Mutating a minibinder against transcription elongation factor GreA

The target was GreA from Candidatus Marinimicrobia, a bacterial factor that helps RNA polymerase recover from backtracking.

Target sequence: MIYRKTFNLIREKIENIQKEIKQNSKDIKRAADFGDLKENAEYHAAKENQVLLHDKLQRYEQFLHNEIVEQSDIDTSKVSFGTKVTYHDGVRLVTVAVAGSAEYEMELYDNICTTQSPLARQILGKQKGDKVEVTLPGGQKTLVIKDICALE

The site combined a largely hydrophobic surface (Val94, Val96, Cys113, Pro118, Leu119, Leu136 and Pro137) with nearby Tyr104 and polar loop residues, including Asp89, Arg92, Glu107, Asp110 and Asn111.

Starting 70-residue binder: SPSDARLERRFRANMRVFQVLFEGAEEEDVQELFREIRRYARRPGSRRELRRLIRKMKRHLFRFMVGDDQ

Here is the predicted structure of the unmutated complex.
């Protein structure tokens, strides 16, 4: 799942990466035409950069294969994609943003918990007031869901 | 200063989540990180050290809160 605004932002980023790839292809050709040791070093650097740009492009294109979620469709009756969740662990309150890998990549929210994560798999579908037994790195704990609202 | 205040808020926010999830963990690197955080709390160091502690906490948080498909 991906937010509409994140989808649009990633499409803009993809366009910029495609322009960078085109420019870098010209730089590769120019470096190859000089044929000395310095130009060989520039050629190899430009070739490496082309690989990195294509890898980034492929990764960003994969984000667009996610189902688009509209903000108006966020389900705040339960812990779900697009919710900001506050829970109590018996000692303190903690707030997390339940979102996707695209929102994480774009750094759109503080404390993102992705829906595929070990934490999210234990709290998805839980409701305000629920006592949730979770397995954490520190051991078994009971979390109490205190609030669920839409991410902005 | 405003940038110091932002950095301190980031530290506290990350520390709160990290404590909730990792308190009691037996891994040595996690236990050492808690010791480093407690030392910093008693004698605050540089902004560089604070950023380093934030980065270390975020590395552990990434595995549990973000995770990959696999």
């Amino acid at each position: 799942m991906i937010y509409r605004k994140t989808f649009n932002l990633i499409r803009e980023k993809i366009e910029n990466i495609q322009k960078e790839i085109k420019q870098n292809s010209k730089d590769i050709k120019r470096a190859a035409d000089f044929g000395d040791l310095k130009e060989n070093a520039e050629y190899h650097a430009a070739k490496e950069n082309q690989v990195l740009l294509h890898d980034k492009l492929q990764r960003y294109e994969q984000f667009l294969h996610n189902e688009i979620v509209e903000q108006s469709d966020i389900d705040t009756s339960k812990v779900s994609f697009g919710t900001k969740v506050t829970y109590h662990d018996g000692v303190r309150l903690v707030t997390v943003a339940v979102a996707g890998s695209a929102e994480y990549e774009m750094e759109l929210y503080d404390n993102i918990c992705t829906t595929q994560s070990p934490l999210a798999r234990q709290i998805l579908g839980k409701q305000k007031g629920d006592k949730v037994e979770v397995t954490l790195p520190g051991g078994q704990k009971t979390l109490v869901i205190k609030d669920i609202c839409a991410l902005e | 200063s405003p940038s110091d205040a932002r950095l301190e808020r980031r530290f506290r926010a990350n520390m709160r989540v990290f404590q909730v999830l990792f308190e009691g963990a037996e891994e040595e690197d996690v236990q050492e990180l808690f010791r480093e955080i407690r030392r910093y709390a008693r004698r605050p160091g540089s902004r560089r050290e604070l950023r380093r502690l934030i980065r270390k906490m975020k590395r552990h948080l990434f595995r549990f809160m973000v995770g990959d498909d696999q």

The binder met this site with helices 1 and 3. Each candidate was made from the working design, the best so far, and compared with it. All structures and effects on binding described here were computed, not measured.

1. L21I increased predicted affinity. In helix 1, the binder's Leu21 had packed against target Leu119 and Leu136. Isoleucine kept Leu136, exchanged Leu119 for Pro137 and preserved the main-chain hydrogen bond with target Gly138. Branching closer to the backbone may have suited the shape of this loop better. The candidate became the working design.

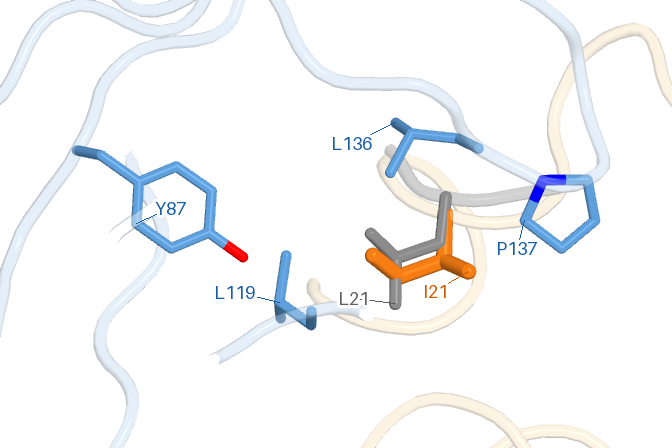
L21I beside target Tyr87, Leu119, Leu136 and Pro137, with the old side chain gray, the new one orange and target residues blue. The close-ups each come from a single predicted structure, whose polar contacts are dashed; the text follows the consensus of the predictions, so the two can differ.

2. V20Y+A25W+V66W was strongly disfavored by the calculation, and no reliable pose emerged. The binder's Val20 had nestled among target Asp89, Arg92 and Val94, Val66 had rested against target Tyr104 and Thr114, and Ala25 had only grazed the target. Large aromatic rings may have overcrowded the two valine sites, although the mutations could not be judged separately.

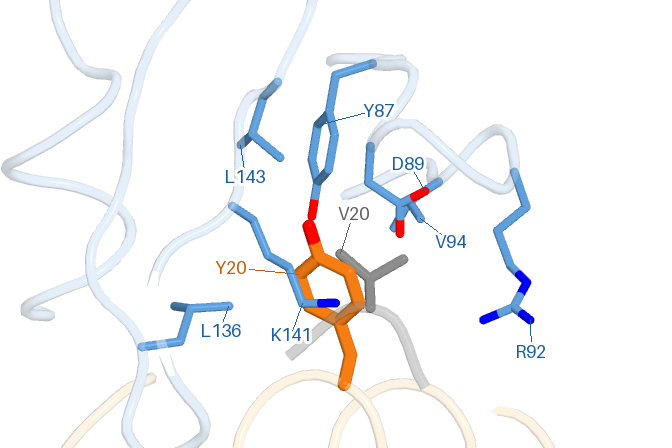
V20Y with target Tyr87, Asp89, Arg92, Val94, Leu136, Lys141 and Leu143.

3. With Q19S+F22E+E23Y, predicted affinity fell sharply and the binder could not be placed with confidence. Its Gln19 had lain against target Arg92, Glu23 had formed a salt bridge with that arginine, and Phe22 had covered target Pro137. Removing the arginine's acidic partner while putting a charge beside the nonpolar proline plausibly harmed both contacts.

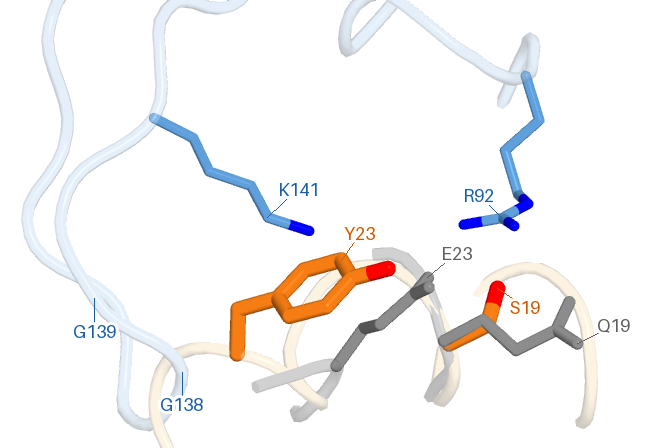
E23Y and Q19S laid onto the earlier design's pose, with target Arg92, Gly138, Gly139 and Lys141.

4. The calculation favored F22Y+G67N+D68E. The binder's Tyr22 stayed against target Pro137, as phenylalanine had; aromatic faces generally pair well with proline rings. In the loop after helix 3, Asn67 made only glancing contacts, like the glycine before it, while Glu68 reached target Gln116, where the shorter aspartate had had no steady partner. That added reach may have helped, but the gain belonged to the set, and all three mutations were carried forward.

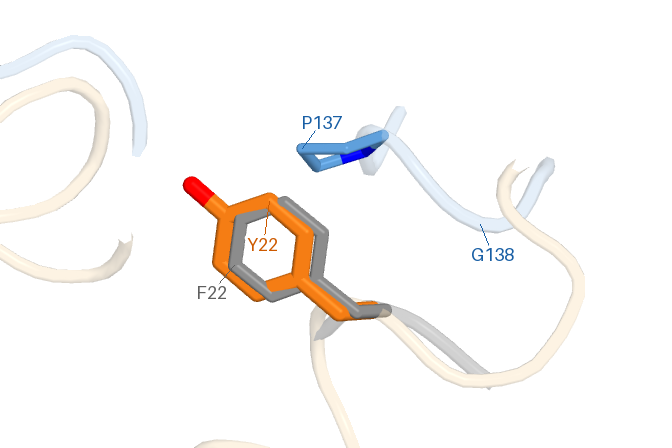
F22Y with target Pro137 and Gly138.

5. Q19P+Y22P+F62A caused a large decrease in predicted affinity and left the pose uncertain. The binder's Gln19 had hydrogen-bonded to target Arg92, while Tyr22 and Phe62 had packed on target Pro137 and Tyr104, respectively. Proline lacks the backbone NH needed for helical hydrogen bonding, so the substitutions probably distorted helix 1, and alanine offered little to replace the ring at position 62.

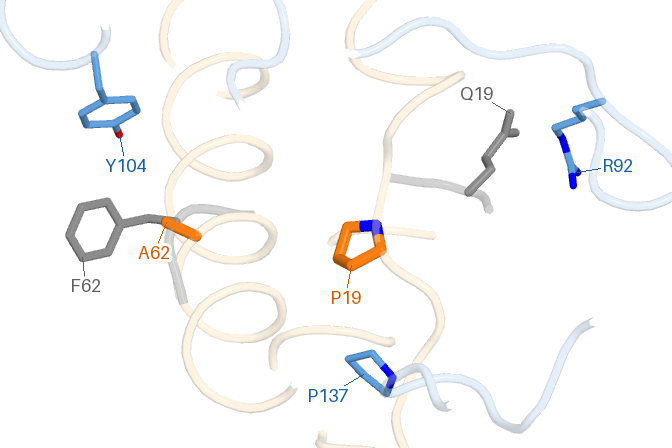
Q19P and F62A laid onto the earlier design's pose, with target Arg92, Tyr104 and Pro137.

6. A25W alone decreased predicted affinity. Ala25, in the binder loop after helix 1, had just brushed target Pro137 and Gly138, whereas tryptophan packed against Pro137. The contacts did not explain the loss, but they showed that extra packing need not improve a design.

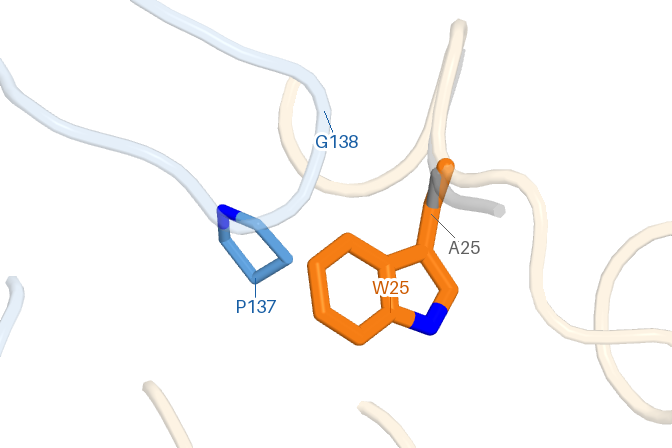
A25W with target Pro137 and Gly138.

7. Q19D+R63F+D69H was disfavored. The binder's Asp19 formed a salt bridge with target Arg92 in place of the glutamine's hydrogen bond and packing, but Glu23 left that arginine for target Lys141. Position 63 still only skimmed target Pro118, and position 69 still had no steady contact. The new acid seemed to displace an existing partner of Arg92 instead of reinforcing it.

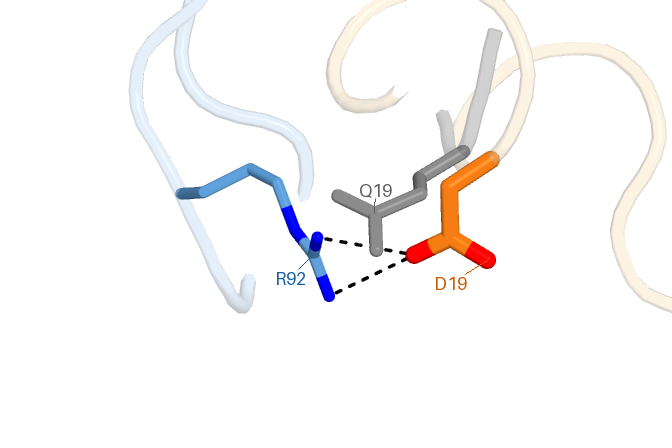
Q19D with target Arg92.

8. R10K+F62R+D69R left predicted affinity essentially unchanged, and was not adopted. The binder's Arg62 lay against target Tyr104 as phenylalanine had, suggesting that a long side chain with a flat end could stand in for the ring. Lys10, like the arginine it replaced, made only marginal contact near target Glu107. Arg69 grazed target Pro118, and the binder's Gln19 lost its hydrogen bond to Arg92.

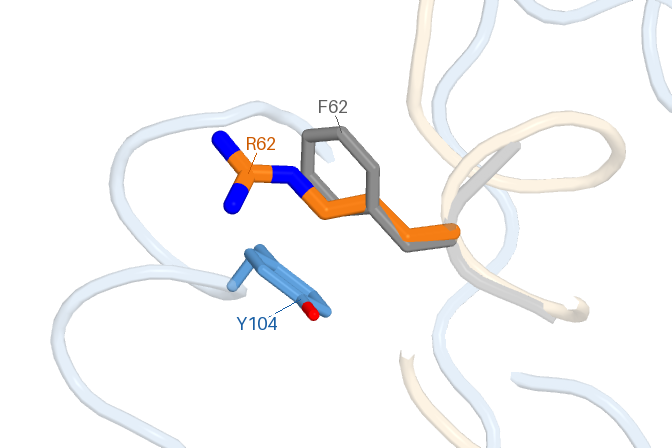
F62R with target Tyr104.

9. Predicted affinity dropped steeply with Q19D+F62L+M65F. In helix 3, Leu62 still reached target Tyr104, and Phe65 kept methionine's hydrogen bonds and its packing on target Cys113 and Leu119, but lost Val96. The pose shifted: Asp19 found no steady partner, and the binder's Val20 lost its contacts with target Arg92, Val94 and Lys141. A rigid ring in place of flexible methionine may have unseated the binder, though it was not tested alone.

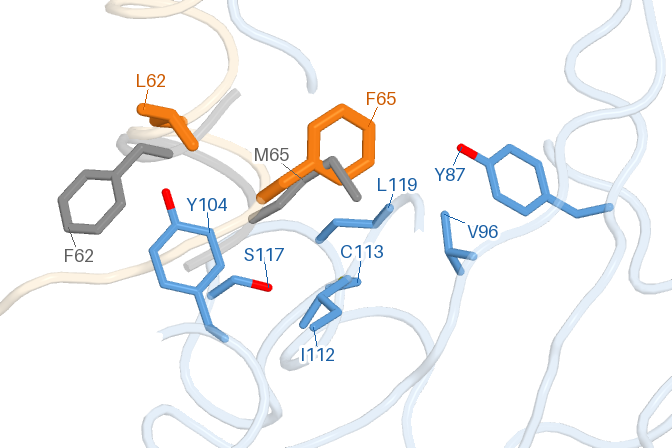
M65F and F62L with target Tyr87, Val96, Tyr104, Ile112, Cys113, Ser117 and Leu119.

10. The calculation disfavored E23R+F64L+D69T. Arg23 put a positive charge beside target Arg92, where glutamate had made a salt bridge. Phe64, in helix 3, had spanned target Pro118, Leu119, Leu136 and Pro137 and shared a main-chain hydrogen bond with Leu119; leucine retained only Pro118. Thr69 scarcely reached target Arg121. The pose moved, giving the binder's Arg10 and Lys58 salt bridges to target Glu107, but these apparently could not offset the repulsion and lost packing.

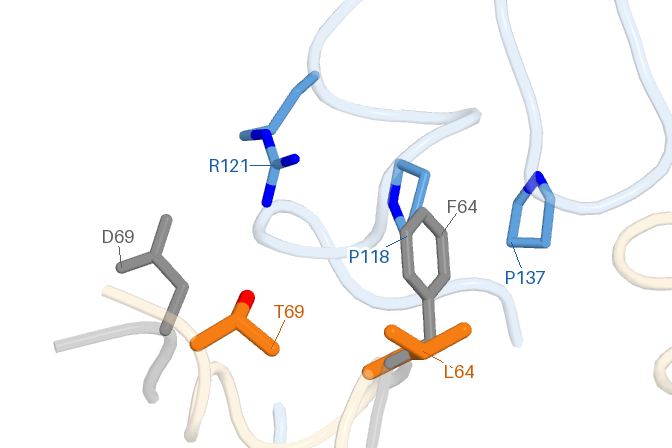
F64L and D69T, with the old binder laid onto the new pose, beside target Pro118, Arg121 and Pro137.

11. Q19E+E23T+L61I markedly decreased predicted affinity. The salt bridge to target Arg92 passed from binder position 23 to Glu19, leaving Thr23 in faint contact with target Gly138. Neither leucine nor isoleucine at position 61 engaged the target steadily. The position of the acid may have mattered, or isoleucine may have disturbed helix 3; the contacts did not account for so large a loss.

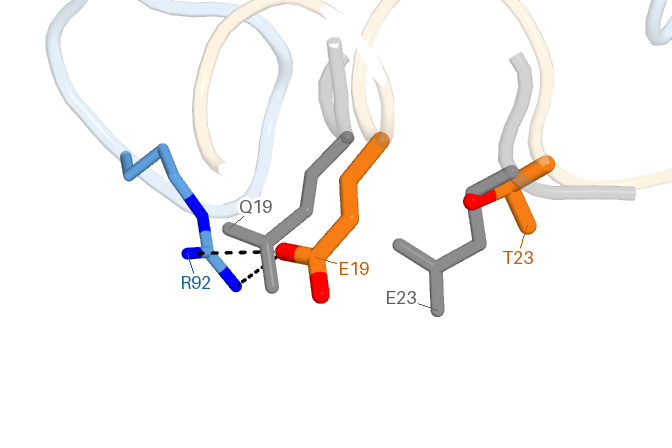
Q19E and E23T with target Arg92.

12. For E23L+F64L+N67Q, predicted affinity decreased. Leu23 could not maintain the salt bridge to target Arg92. Leu64 kept its packing and main-chain hydrogen bond with target Leu119, but lost Pro118, Leu136 and Pro137, while Gln67 remained as peripheral as asparagine. Leucine again looked too small to span this patch, although both candidates carrying it had also lost Glu23.

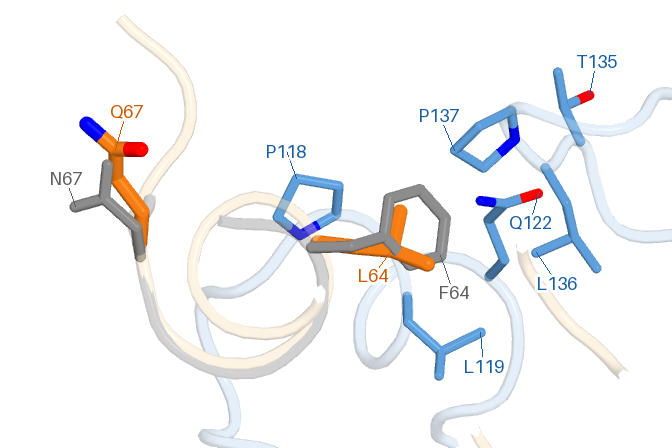
F64L and N67Q with target Pro118, Leu119, Gln122, Thr135, Leu136 and Pro137.

13. Y22T+E23T+M65L was heavily disfavored and yielded no dependable model of the complex. It removed the binder's ring on target Pro137, its acid beside Arg92, and the methionine that had reached Val96, Cys113 and Leu119. Weakening these separate anchors together was a likely cause, with each mutation's share unknown.

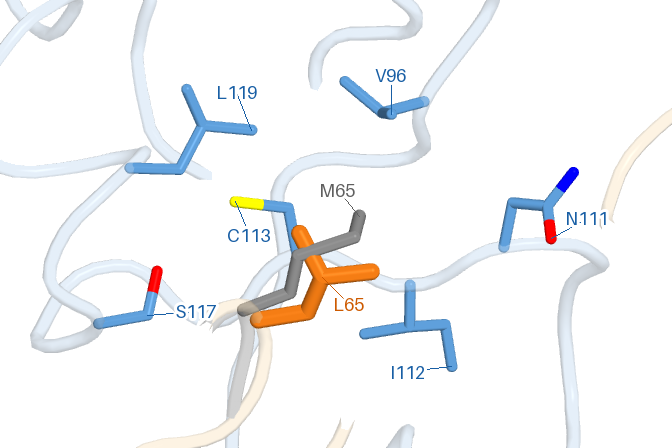
M65L with target Val96, Asn111, Ile112, Cys113, Ser117 and Leu119.

14. V17S+V20S+F64W raised predicted affinity. In helix 1, Ser17 hydrogen-bonded to target Asn111 and Ser20 to target Asp89, where the valines had relied on packing; the backbone hydrogen bond from position 20 to target Lys141 survived. Trp64 covered target Pro118, Leu136 and Pro137 and extended to Thr135, keeping the main-chain bond with Leu119 but no longer packing on it.

Further along helix 1, Arg10 gained a salt bridge to target Glu107, Ala13 settled against Asn111, and Asn14 hydrogen-bonded to the backbone of Asp110. The binder gave up Gln19's hydrogen bond to Arg92 and Met65's packing on Leu119. Small hydroxyl side chains probably suited the polar loops, and the broad indole the proline-flanked patch, but neither effect was isolated. This candidate became the working design.

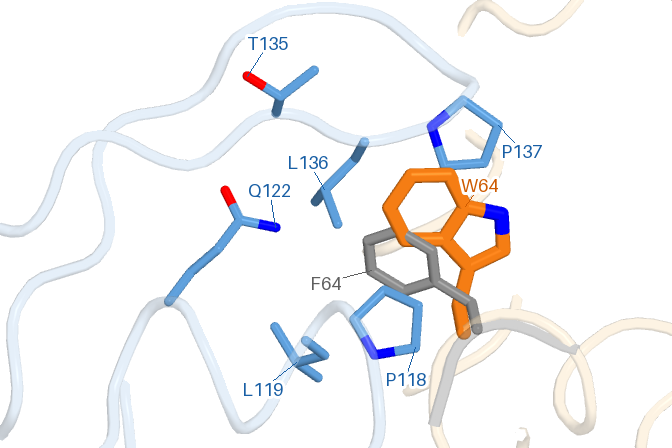
F64W with target Pro118, Leu119, Gln122, Thr135, Leu136 and Pro137.

15. M65L on its own was disfavored by the calculation. Leucine packed on target Cys113 and Leu119 and kept the main-chain pairing with Thr114, but lost Val96 and the other hydrogen bonds to Thr114 and Ser117. The binder's Ala13 also lost a hydrogen bond to target Asn111. Since phenylalanine had missed Val96 too, methionine's long, unbranched chain appeared to be the better fit.

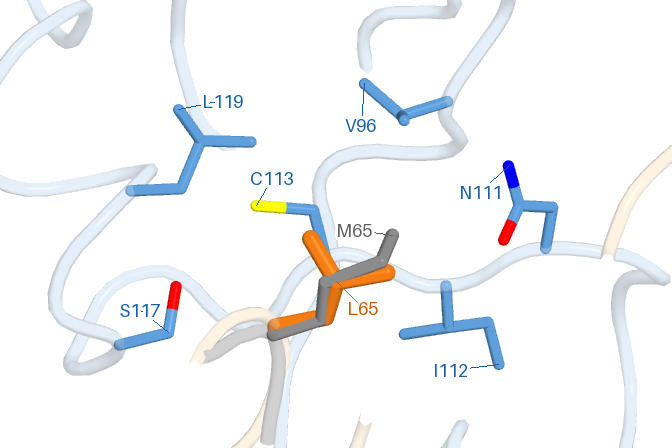
M65L with target Val96, Asn111, Ile112, Cys113, Ser117 and Leu119.

16. R10H produced a large fall in predicted affinity. The binder's Arg10 had formed a salt bridge with target Glu107 and packed on Asp110; histidine, shorter and mostly uncharged, held neither. Binder Ala13 and Asn14 also lost their contacts with target Asn111 and Asp110, suggesting that arginine secured this stretch of helix 1. Lysine had been tolerated in candidate 8, but it kept the charge, and the working design then lacked this salt bridge.

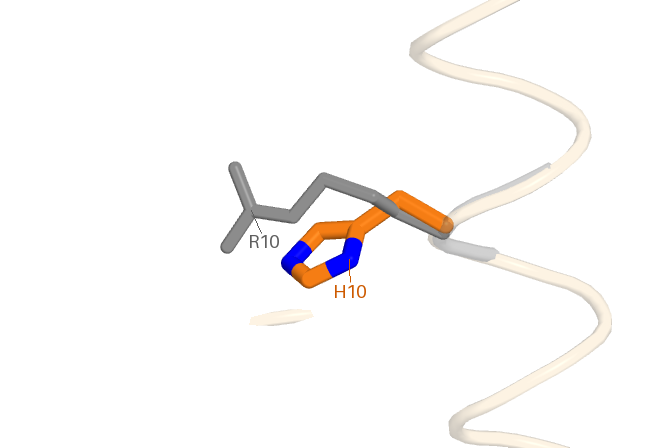
R10H, with the old binder laid onto the new pose and no target residue near enough to be drawn.

17. N67G made no appreciable difference to predicted affinity. Both asparagine and glycine only brushed the target around Ser117 and Pro118, so this binder side chain seemed to contribute little, and probably had not driven the gain in candidate 4. The working design kept Asn67.

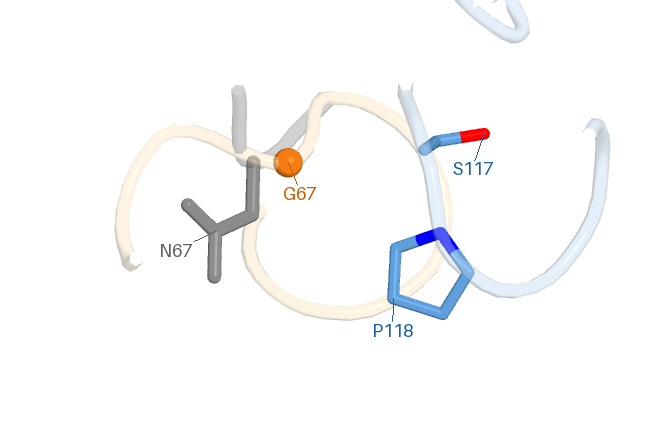
N67G with target Ser117 and Pro118.

The best design overall was candidate 14, carrying V17S+V20S+L21I+F22Y+F64W+G67N+D68E. Its predicted affinity was far above that of the starting binder, and its interface was modelled with confidence.

Final sequence: SPSDARLERRFRANMRSFQSIYEGAEEEDVQELFREIRRYARRPGSRRELRRLIRKMKRHLFRWMVNEDQ

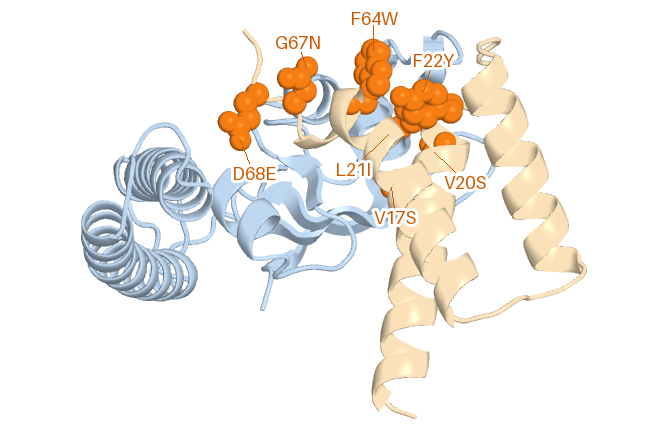
The whole final complex, with the target pale blue, the binder pale orange and side chains that differ from the start as orange spheres.

Against this target, the predictions favored a hydrophobic center with well-matched polar edges. At the center, they favored binder Ile21 and an aromatic residue at 22 against target Pro137, a large aromatic at 64 across Pro118, Leu136 and Pro137, and methionine at 65 reaching Val96 and Cys113. Main-chain hydrogen bonds to target Thr114, Leu119 and Gly138 accompanied this packing. Binder Lys58, Phe62 and Val66 lay against target Tyr104, with arginine apparently tolerated at 62.

At the edges, the predictions favored a long, positively charged side chain at binder position 10 facing target Glu107, alongside Arg9's salt bridge to Asp110. Serines at 17 and 20 supplied partners for target Asn111 and Asp89, and glutamate at 23, next to a neutral Gln19, paired with Arg92. Position 67 mattered little. The clearest things to avoid, each disfavored singly, were histidine at 10, tryptophan at 25 and leucine at 65. Evidence from combined mutations also argued against proline in helix 1, bulky rings at 20 or 66, a smaller residue at 64, and removing the acid from 23 or moving it to 19.